The site on bacterial Peptidase M15 poses a mixed chemical problem. Its helices offer greasy methionine and leucine side chains alongside charged ones, while its loops present polar groups and open backbone. A binder has to cover the former without leaving the latter short of partners.

The target sequence: MQLEHFSLDEFKCKHCGKVLMKEEFLSMLDKARDLADVPFVITSGYRCEKHNRNVGGTPNSSHIKGYAADIATRNSADRFKIVFGLIMAGFRRIGIGEDFVHVDNDPEKPSGVVWTYYKKKK

The starting binder, a nanobody: QVQLVESGGGSVQAGGSLRLSCAASGSTSSIFAMGWFRQAPGKEREGVAALIRLTGVTYYANSVKGRFTVSLDNAKNTVYLQMNSLKPEDTALYYCAADEIGGFFPLYPESYKYWGQGTQVTVSA

Here is the predicted structure of the unmutated complex.
Amino acid sequence: MQLEHFSLDEFKCKHCGKVLMKEEFLSMLDKARDLADVPFVITSGYRCEKHNRNVGGTPNSSHIKGYAADIATRNSADRFKIVFGLIMAGFRRIGIGEDFVHVDNDPEKPSGVVWTYYKKKK
Amino acid sequence: QVQLVESGGGSVQAGGSLRLSCAASGSTSSIFAMGWFRQAPGKEREGVAALIRLTGVTYYANSVKGRFTVSLDNAKNTVYLQMNSLKPEDTALYYCAADEIGGFFPLYPESYKYWGQGTQVTVSA
Repeated sequence: MQLEHFSLDEFKCKHCGKVLMKEEFLSMLDKARDLADVPFVITSGYRCEKHNRNVGGTPNSSHIKGYAADIATRNSADRFKIVFGLIMAGFRRIGIGEDFVHVDNDPEKPSGVVWTYYKKKK
Repeated sequence: QVQLVESGGGSVQAGGSLRLSCAASGSTSSIFAMGWFRQAPGKEREGVAALIRLTGVTYYANSVKGRFTVSLDNAKNTVYLQMNSLKPEDTALYYCAADEIGGFFPLYPESYKYWGQGTQVTVSA
């Protein structure tokens, strides 16, 4: 597999070091990066089950399946370009965090959704 | 419901060209992506080219890049596959496919809900 904008090491699990990413997901992410025309800094890619549990991920996390990546965002302009590239490439599942964007194309989850990780204090 | 009808298949010598057409009918406004797939005897169905309808962004299998072009005529709800510099290895049954909002990998057959019947392309040496 050839990626124009990424090396596979960027997606390795921080606990076990494995890179069990789906090739079709990485190909789409590479296209999205090209369309966005800004660097995608990958903060999370593949997660083994232990690492996923340690970072608070759900048992059915798309990161365990190799269908997901978290991309750092530094400001609102950066977020716009990243989200623009992801949507243009055809990604159908996007999560918006304060300092990152989650993207996945997990076929077992609802498609056509954008959600937020923001929590409101009561 | 979406119905897909392919046409334009046939026999051609290596180096030749063919243009496949796929007319979509029914609930076509709901289509998010359309693609071309192929299956040779004894092999699995594989993605050839795909297009995201809203954005016009295209995807191609490495084996056809630079030789094949996918395009869409929204007014006719018709997707085309222009196949140039054909090789014997391109011989296959070619399918048109479409998906509404559930697509996740444009060249992955499991991403597509609707399928045509297929049109045969045969490329002789």

Residues are numbered sequentially along each chain, not by an antibody scheme. However plausible they look, all structures and binding effects here are computed, not measured. Each mutant makes substitutions in the working design, the best binder so far, and is compared with it.

## T55S+E100R

Which way, if any, does T55S+E100R move binding? Upward, by prediction. In CDR2, serine keeps threonine's packing and hydrogen bond to the backbone of target M88, and also touches target L35. In CDR3, E100 grazes target R92, whereas R100 has no lasting partner. Elsewhere, binder Y108 gains a hydrogen bond to target E24, while binder V57 and F105 lose some packing. Neither substitution can be credited alone, and both carry forward.

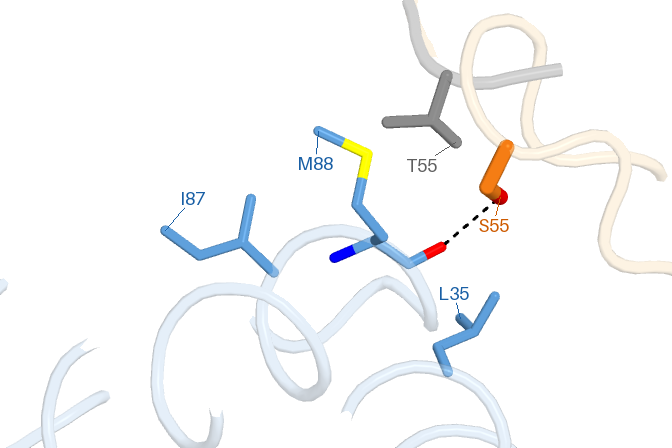
T55S, with the old side chain gray, the new one orange, and target L35, I87 and M88 blue. The close-ups each come from a single predicted structure, whose polar contacts are dashed; only those that persist from model to model count as bonds in the text.

## F105Y+Y108S+E110R

How does F105Y+Y108S+E110R compare with the working design? It is predicted to do better. Tyrosine preserves phenylalanine's packing against target E24 and M28, while S108 gives up Y108's hydrogen bond to E24. Where E110 has no steady contact, R110 hydrogen-bonds to target Y67 and rests on target P107. Arginine's reach may help, though its effect is not isolated. All three CDR3 substitutions are kept.

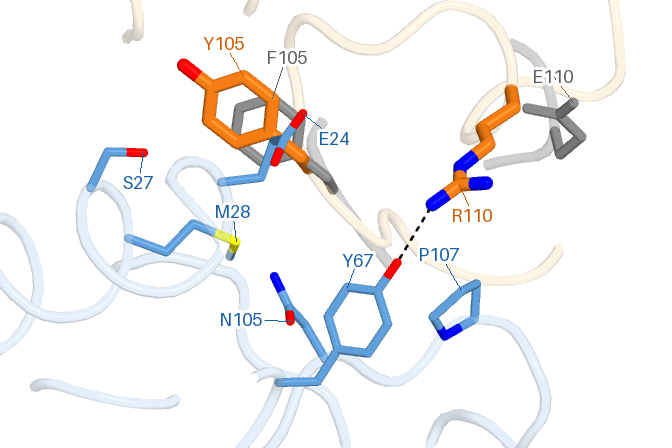
F105Y and E110R with target E24, S27, M28, Y67, N105 and P107.

## G102L+G103K+Y105R

Does binding rise after G102L+G103K+Y105R? No, predicted binding falls steeply. The original CDR3 glycines skim the target around R92, and binder Y105 lies against target E24 and M28. The mutant cannot be placed reliably, so crowding and the missing ring are only possible explanations. It is set aside.

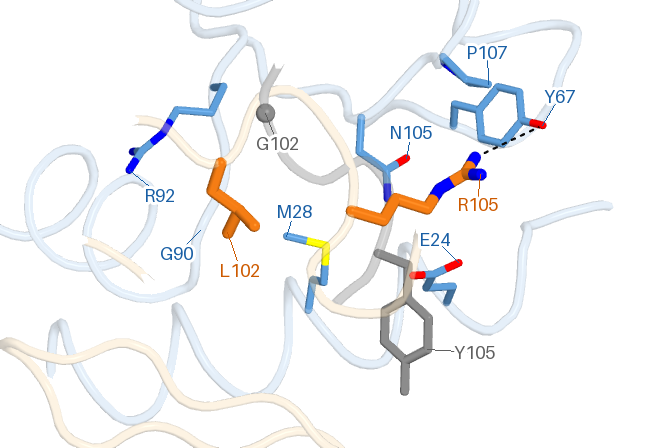
Y105R and G102L with target residues including E24, M28, Y67 and R92.

## S55W+T58Y+G102E

What does S55W+T58Y+G102E do to target engagement? Much weaker engagement is expected. In the working design, S55 sits against target M88, T58's backbone bonds to target K31, and G102 brushes target R92 and S111. No trustworthy arrangement emerges for the mutant. Every replacement adds bulk, perhaps too much, and none is kept.

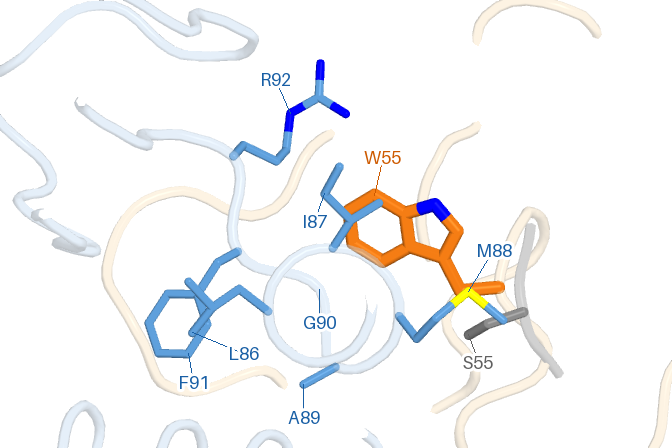
S55W laid onto the earlier design's pose, beside target L86 through R92.

## K113D

True or false: K113D costs the binder some binding? False, it gains predicted binding. Neither lysine nor aspartate at this CDR3 position holds a target contact. Elsewhere, the backbones of binder I101 and G102 gain hydrogen bonds to target R92 and S111, respectively. Binder V57 settles against target M88, while binder I52 and Y59 lose some packing. The charge reversal may act indirectly through loop shape. K113D joins the working design.

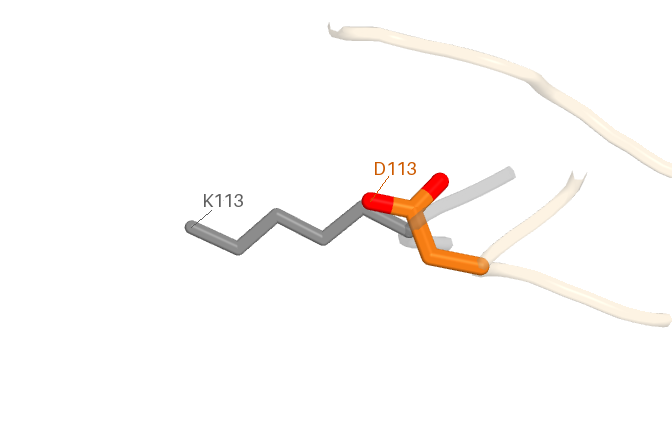
K113D, with no target residue near enough to draw.

## G102R+R110S

In what direction does G102R+R110S push binding? Downward, in the computed comparison. R102 retains glycine's backbone hydrogen bond to target S111. S110, however, loses arginine's hydrogen bond to target Y67 and the salt bridge it now makes with target E24. That loss is a plausible cause, although G102R may contribute. The working design stays.

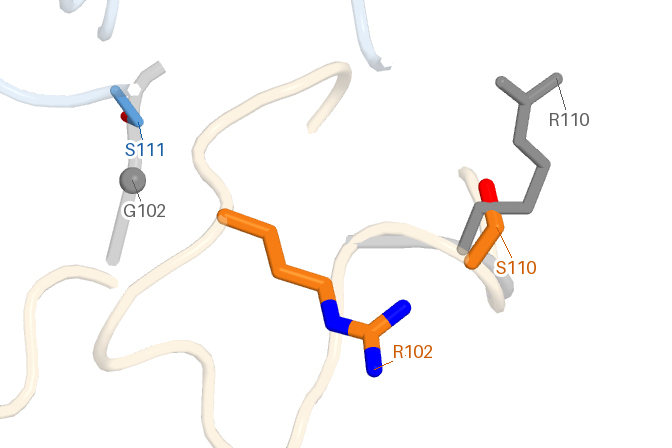
G102R and R110S with target S111, the old binder laid onto the new pose.

## I101M+G103S+P106L

How does I101M+G103S+P106L measure up? It is predicted to fall far short of the working design. I101's backbone hydrogen bonds to target R92 and S111 fade to glancing contact with methionine. S103, like the glycine it replaces, hardly meets the target. Proline's packing on target M28 disappears, with L106 only grazing target A89. A distorted CDR3 could explain this, and the mutant is dropped.

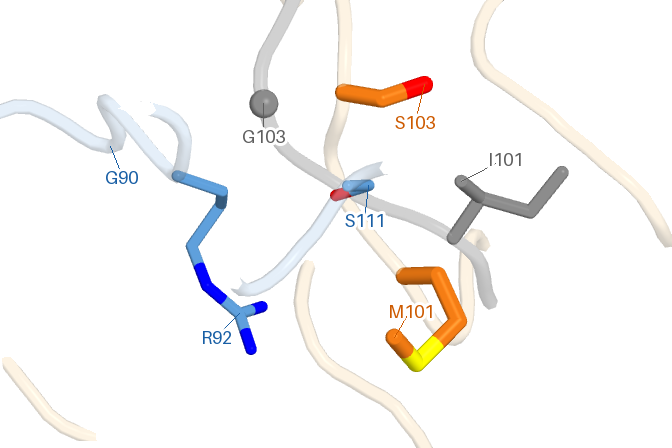
G103S and I101M with target G90, R92 and S111.

## F32Y+Y105G+R110V

Does F32Y+Y105G+R110V raise binding? No, modelled binding drops sharply. In CDR1, Y32 keeps phenylalanine's packing on target G90 and R92 and adds a hydrogen bond to G90's backbone. But G105 has no ring to lay against target E24, S27 and M28, and V110 loses arginine's links to target E24 and Y67. Those losses probably outweigh any benefit of the new bond. Nothing carries forward.

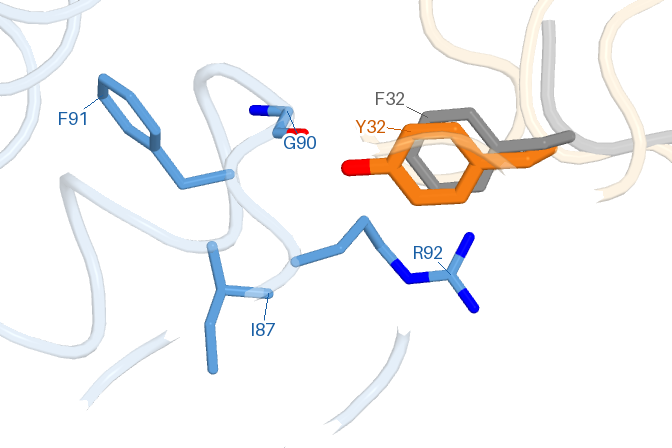
F32Y with target I87, G90, F91 and R92.

## I101E

What follows for engagement from I101E? It is predicted to be far weaker. Isoleucine's backbone bonds to target R92 and S111, whereas the glutamate mutant finds no dependable placement. Glutamate has the same backbone atoms and might seem a natural partner for R92, so the result suggests that isoleucine's side chain helps position the loop. I101 stays.

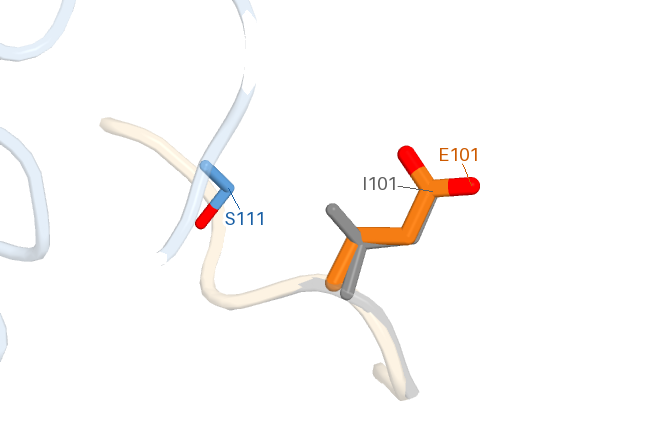
I101E laid onto the earlier design's pose, with target S111.

## G103L+Y105R

Is it true that G103L+Y105R sacrifices binding? Yes, and the predicted loss is large. Where glycine makes only light contact, L103 packs against target N105 and P107 and bonds through its backbone to target S111. R105 trades tyrosine's helix packing for a salt bridge to target E24 and a hydrogen bond to target N105's backbone. Meanwhile, binder I101 loses its bond to target R92, and binder F104 leaves target E24. The new contacts seem to displace more useful ones, and the pair is discarded.

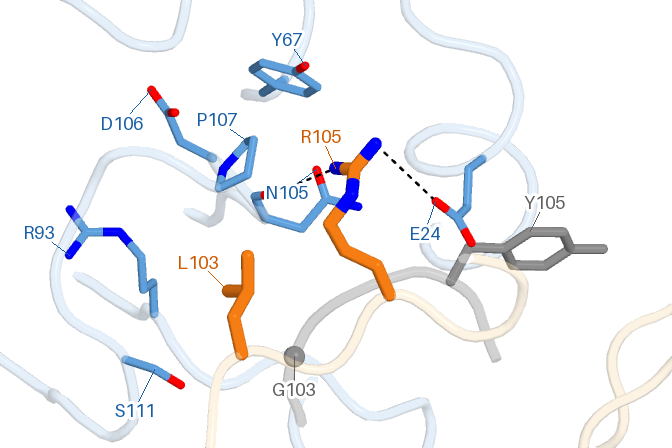
G103L and Y105R with target residues including E24, N105, P107 and S111.

## F32V+Y105L

How does F32V+Y105L fare against the working design? Much worse, by prediction. F32 covers target G90 and R92, but the shorter valine scarcely reaches R92. L105 keeps tyrosine's contact with target E24 but exchanges target S27 and M28 for N105 and P107. Hydrophobic character alone may not replace the broad face of a ring, though the two effects cannot be separated. Both aromatics stay.

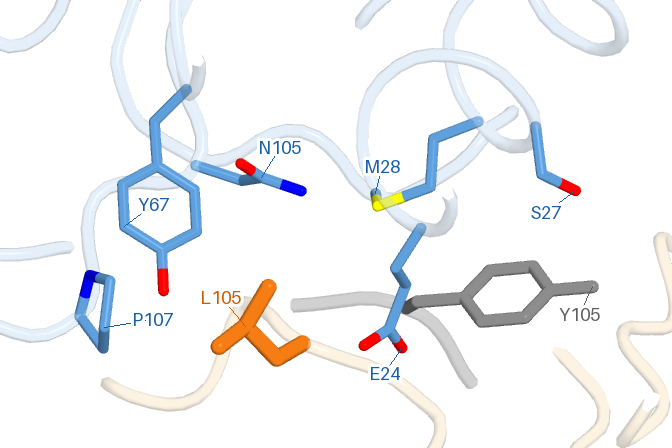
Y105L with target E24, S27, M28, Y67, N105 and P107.

## I101L

Does binding improve with I101L? No, computed binding falls a long way. Leucine only brushes target R92, and isoleucine's backbone bonds to target R92 and S111 vanish. Binder F104 also shifts from target E24, Y67 and P107 toward R92. Isoleucine branches right beside the backbone, which may hold the loop in shape. Leucine, glutamate and methionine all lack that branch. The working design keeps I101.

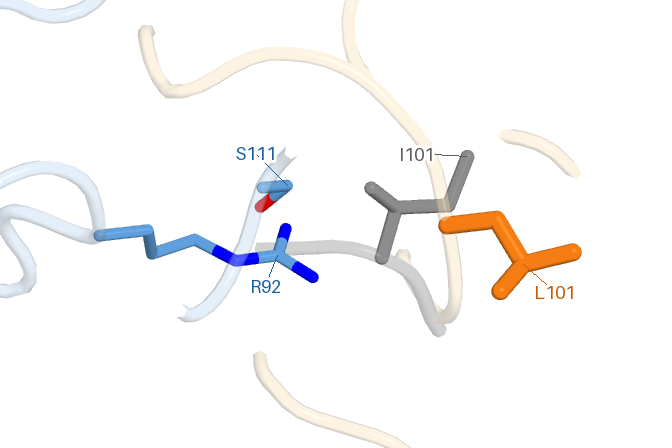
I101L with target R92 and S111.

## G103H+F104H

What should G103H+F104H mean for engagement? A large weakening is predicted. H103, like glycine, makes only faint contact. H104 keeps phenylalanine's packing on target N105 and P107 and adds target D106 and S111, including a bond to D106's backbone, but abandons target E24 and Y67. The more polar ring may suit this spot less well, or H103 may disturb the loop. Neither is adopted.

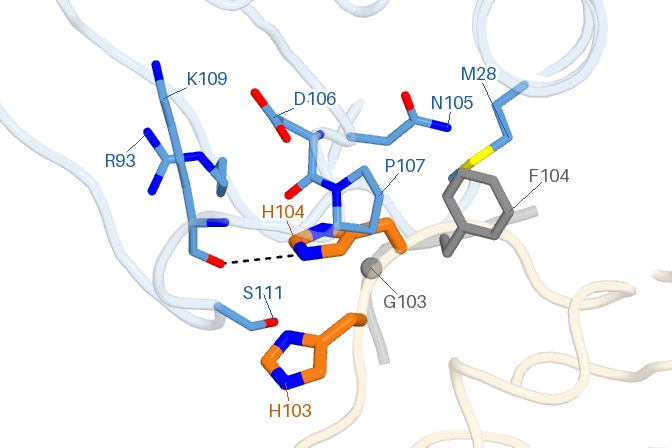
F104H and G103H with target residues including N105, D106, P107 and S111.

## G103I

True or false: G103I gives up some binding? True, a great deal of it in the prediction. Isoleucine turns glycine's light touch into packing on target P107 and S111. Yet the backbone bond to target R92 passes from binder I101 to G102, and binder F104 loses target E24. Every mutant replacing G103 fares badly, suggesting that the loop needs glycine's small size or backbone freedom. G103 remains.

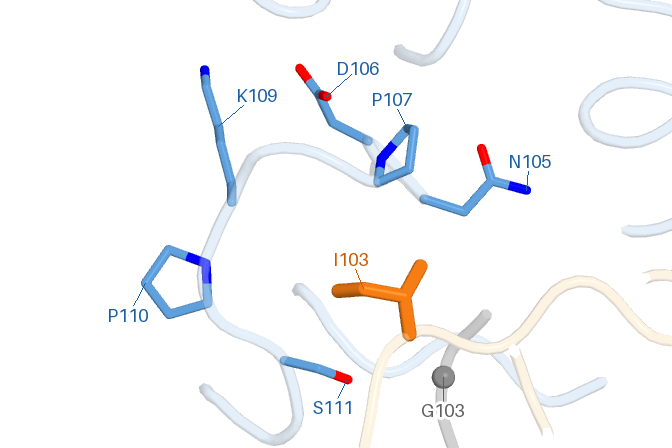
G103I with target residues including N105, P107 and S111, the old binder laid onto the new pose.

## F32D+S55L

Where does F32D+S55L take binding? Far downward, according to the prediction. F32 normally lies on target G90 and R92, and S55 bonds to target M88's backbone. The mutant's position is too uncertain to read contacts from. Losing the ring, the hydroxyl or both could be responsible, and neither substitution is kept.

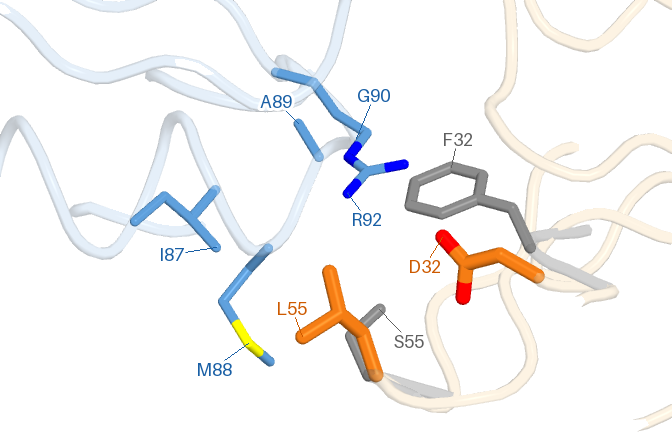
S55L and F32D laid onto the earlier design's pose, with target I87, M88, A89, G90 and R92.

## What this target asks of a binder

The best design carries T55S+E100R+F105Y+Y108S+E110R+K113D. It is predicted to be far better than the start, with a confidently modelled interface.

Its sequence: QVQLVESGGGSVQAGGSLRLSCAASGSTSSIFAMGWFRQAPGKEREGVAALIRLSGVTYYANSVKGRFTVSLDNAKNTVYLQMNSLKPEDTALYYCAADRIGGFYPLSPRSYDYWGQGTQVTVSA

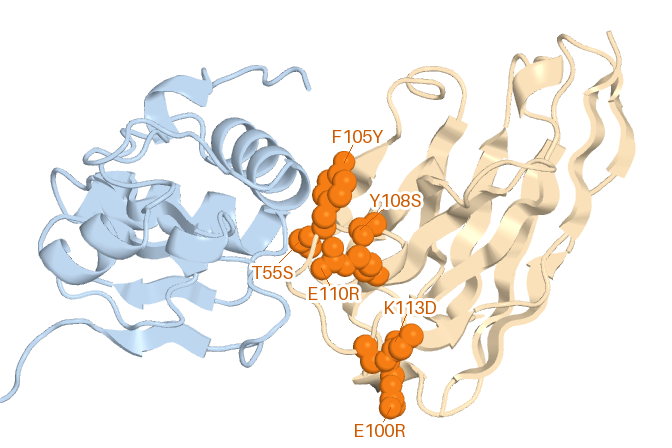
The final complex, with the target pale blue, the binder pale orange and side chains that differ from the start as orange spheres.

The predictions favor aromatic rings at binder positions 32, 104 and 105. F32 covers target G90 and R92, F104 meets target E24, Y67, N105 and P107, and Y105 joins P106 against the target helix bearing M28. In CDR2, they favor a small hydroxyl side chain at 55 for target M88's backbone, with binder V57, T58 and Y59 retained against target K31, L35, M88 and A89. At 110, they favor an arginine reaching target E24 and Y67, with binder S108 also bonding to E24.

The cleanest evidence comes from single substitutions, which favor isoleucine at 101, glycine at 103 and aspartate over lysine at 113. All three may help present the CDR3 backbone to target R92 and S111. The predictions discourage adding bulk at the binder's glycines 102 and 103, stripping away its aromatic rings, or swapping I101 even for a close relative. At this site, new contacts seem to be worth little if they cost the loop its shape.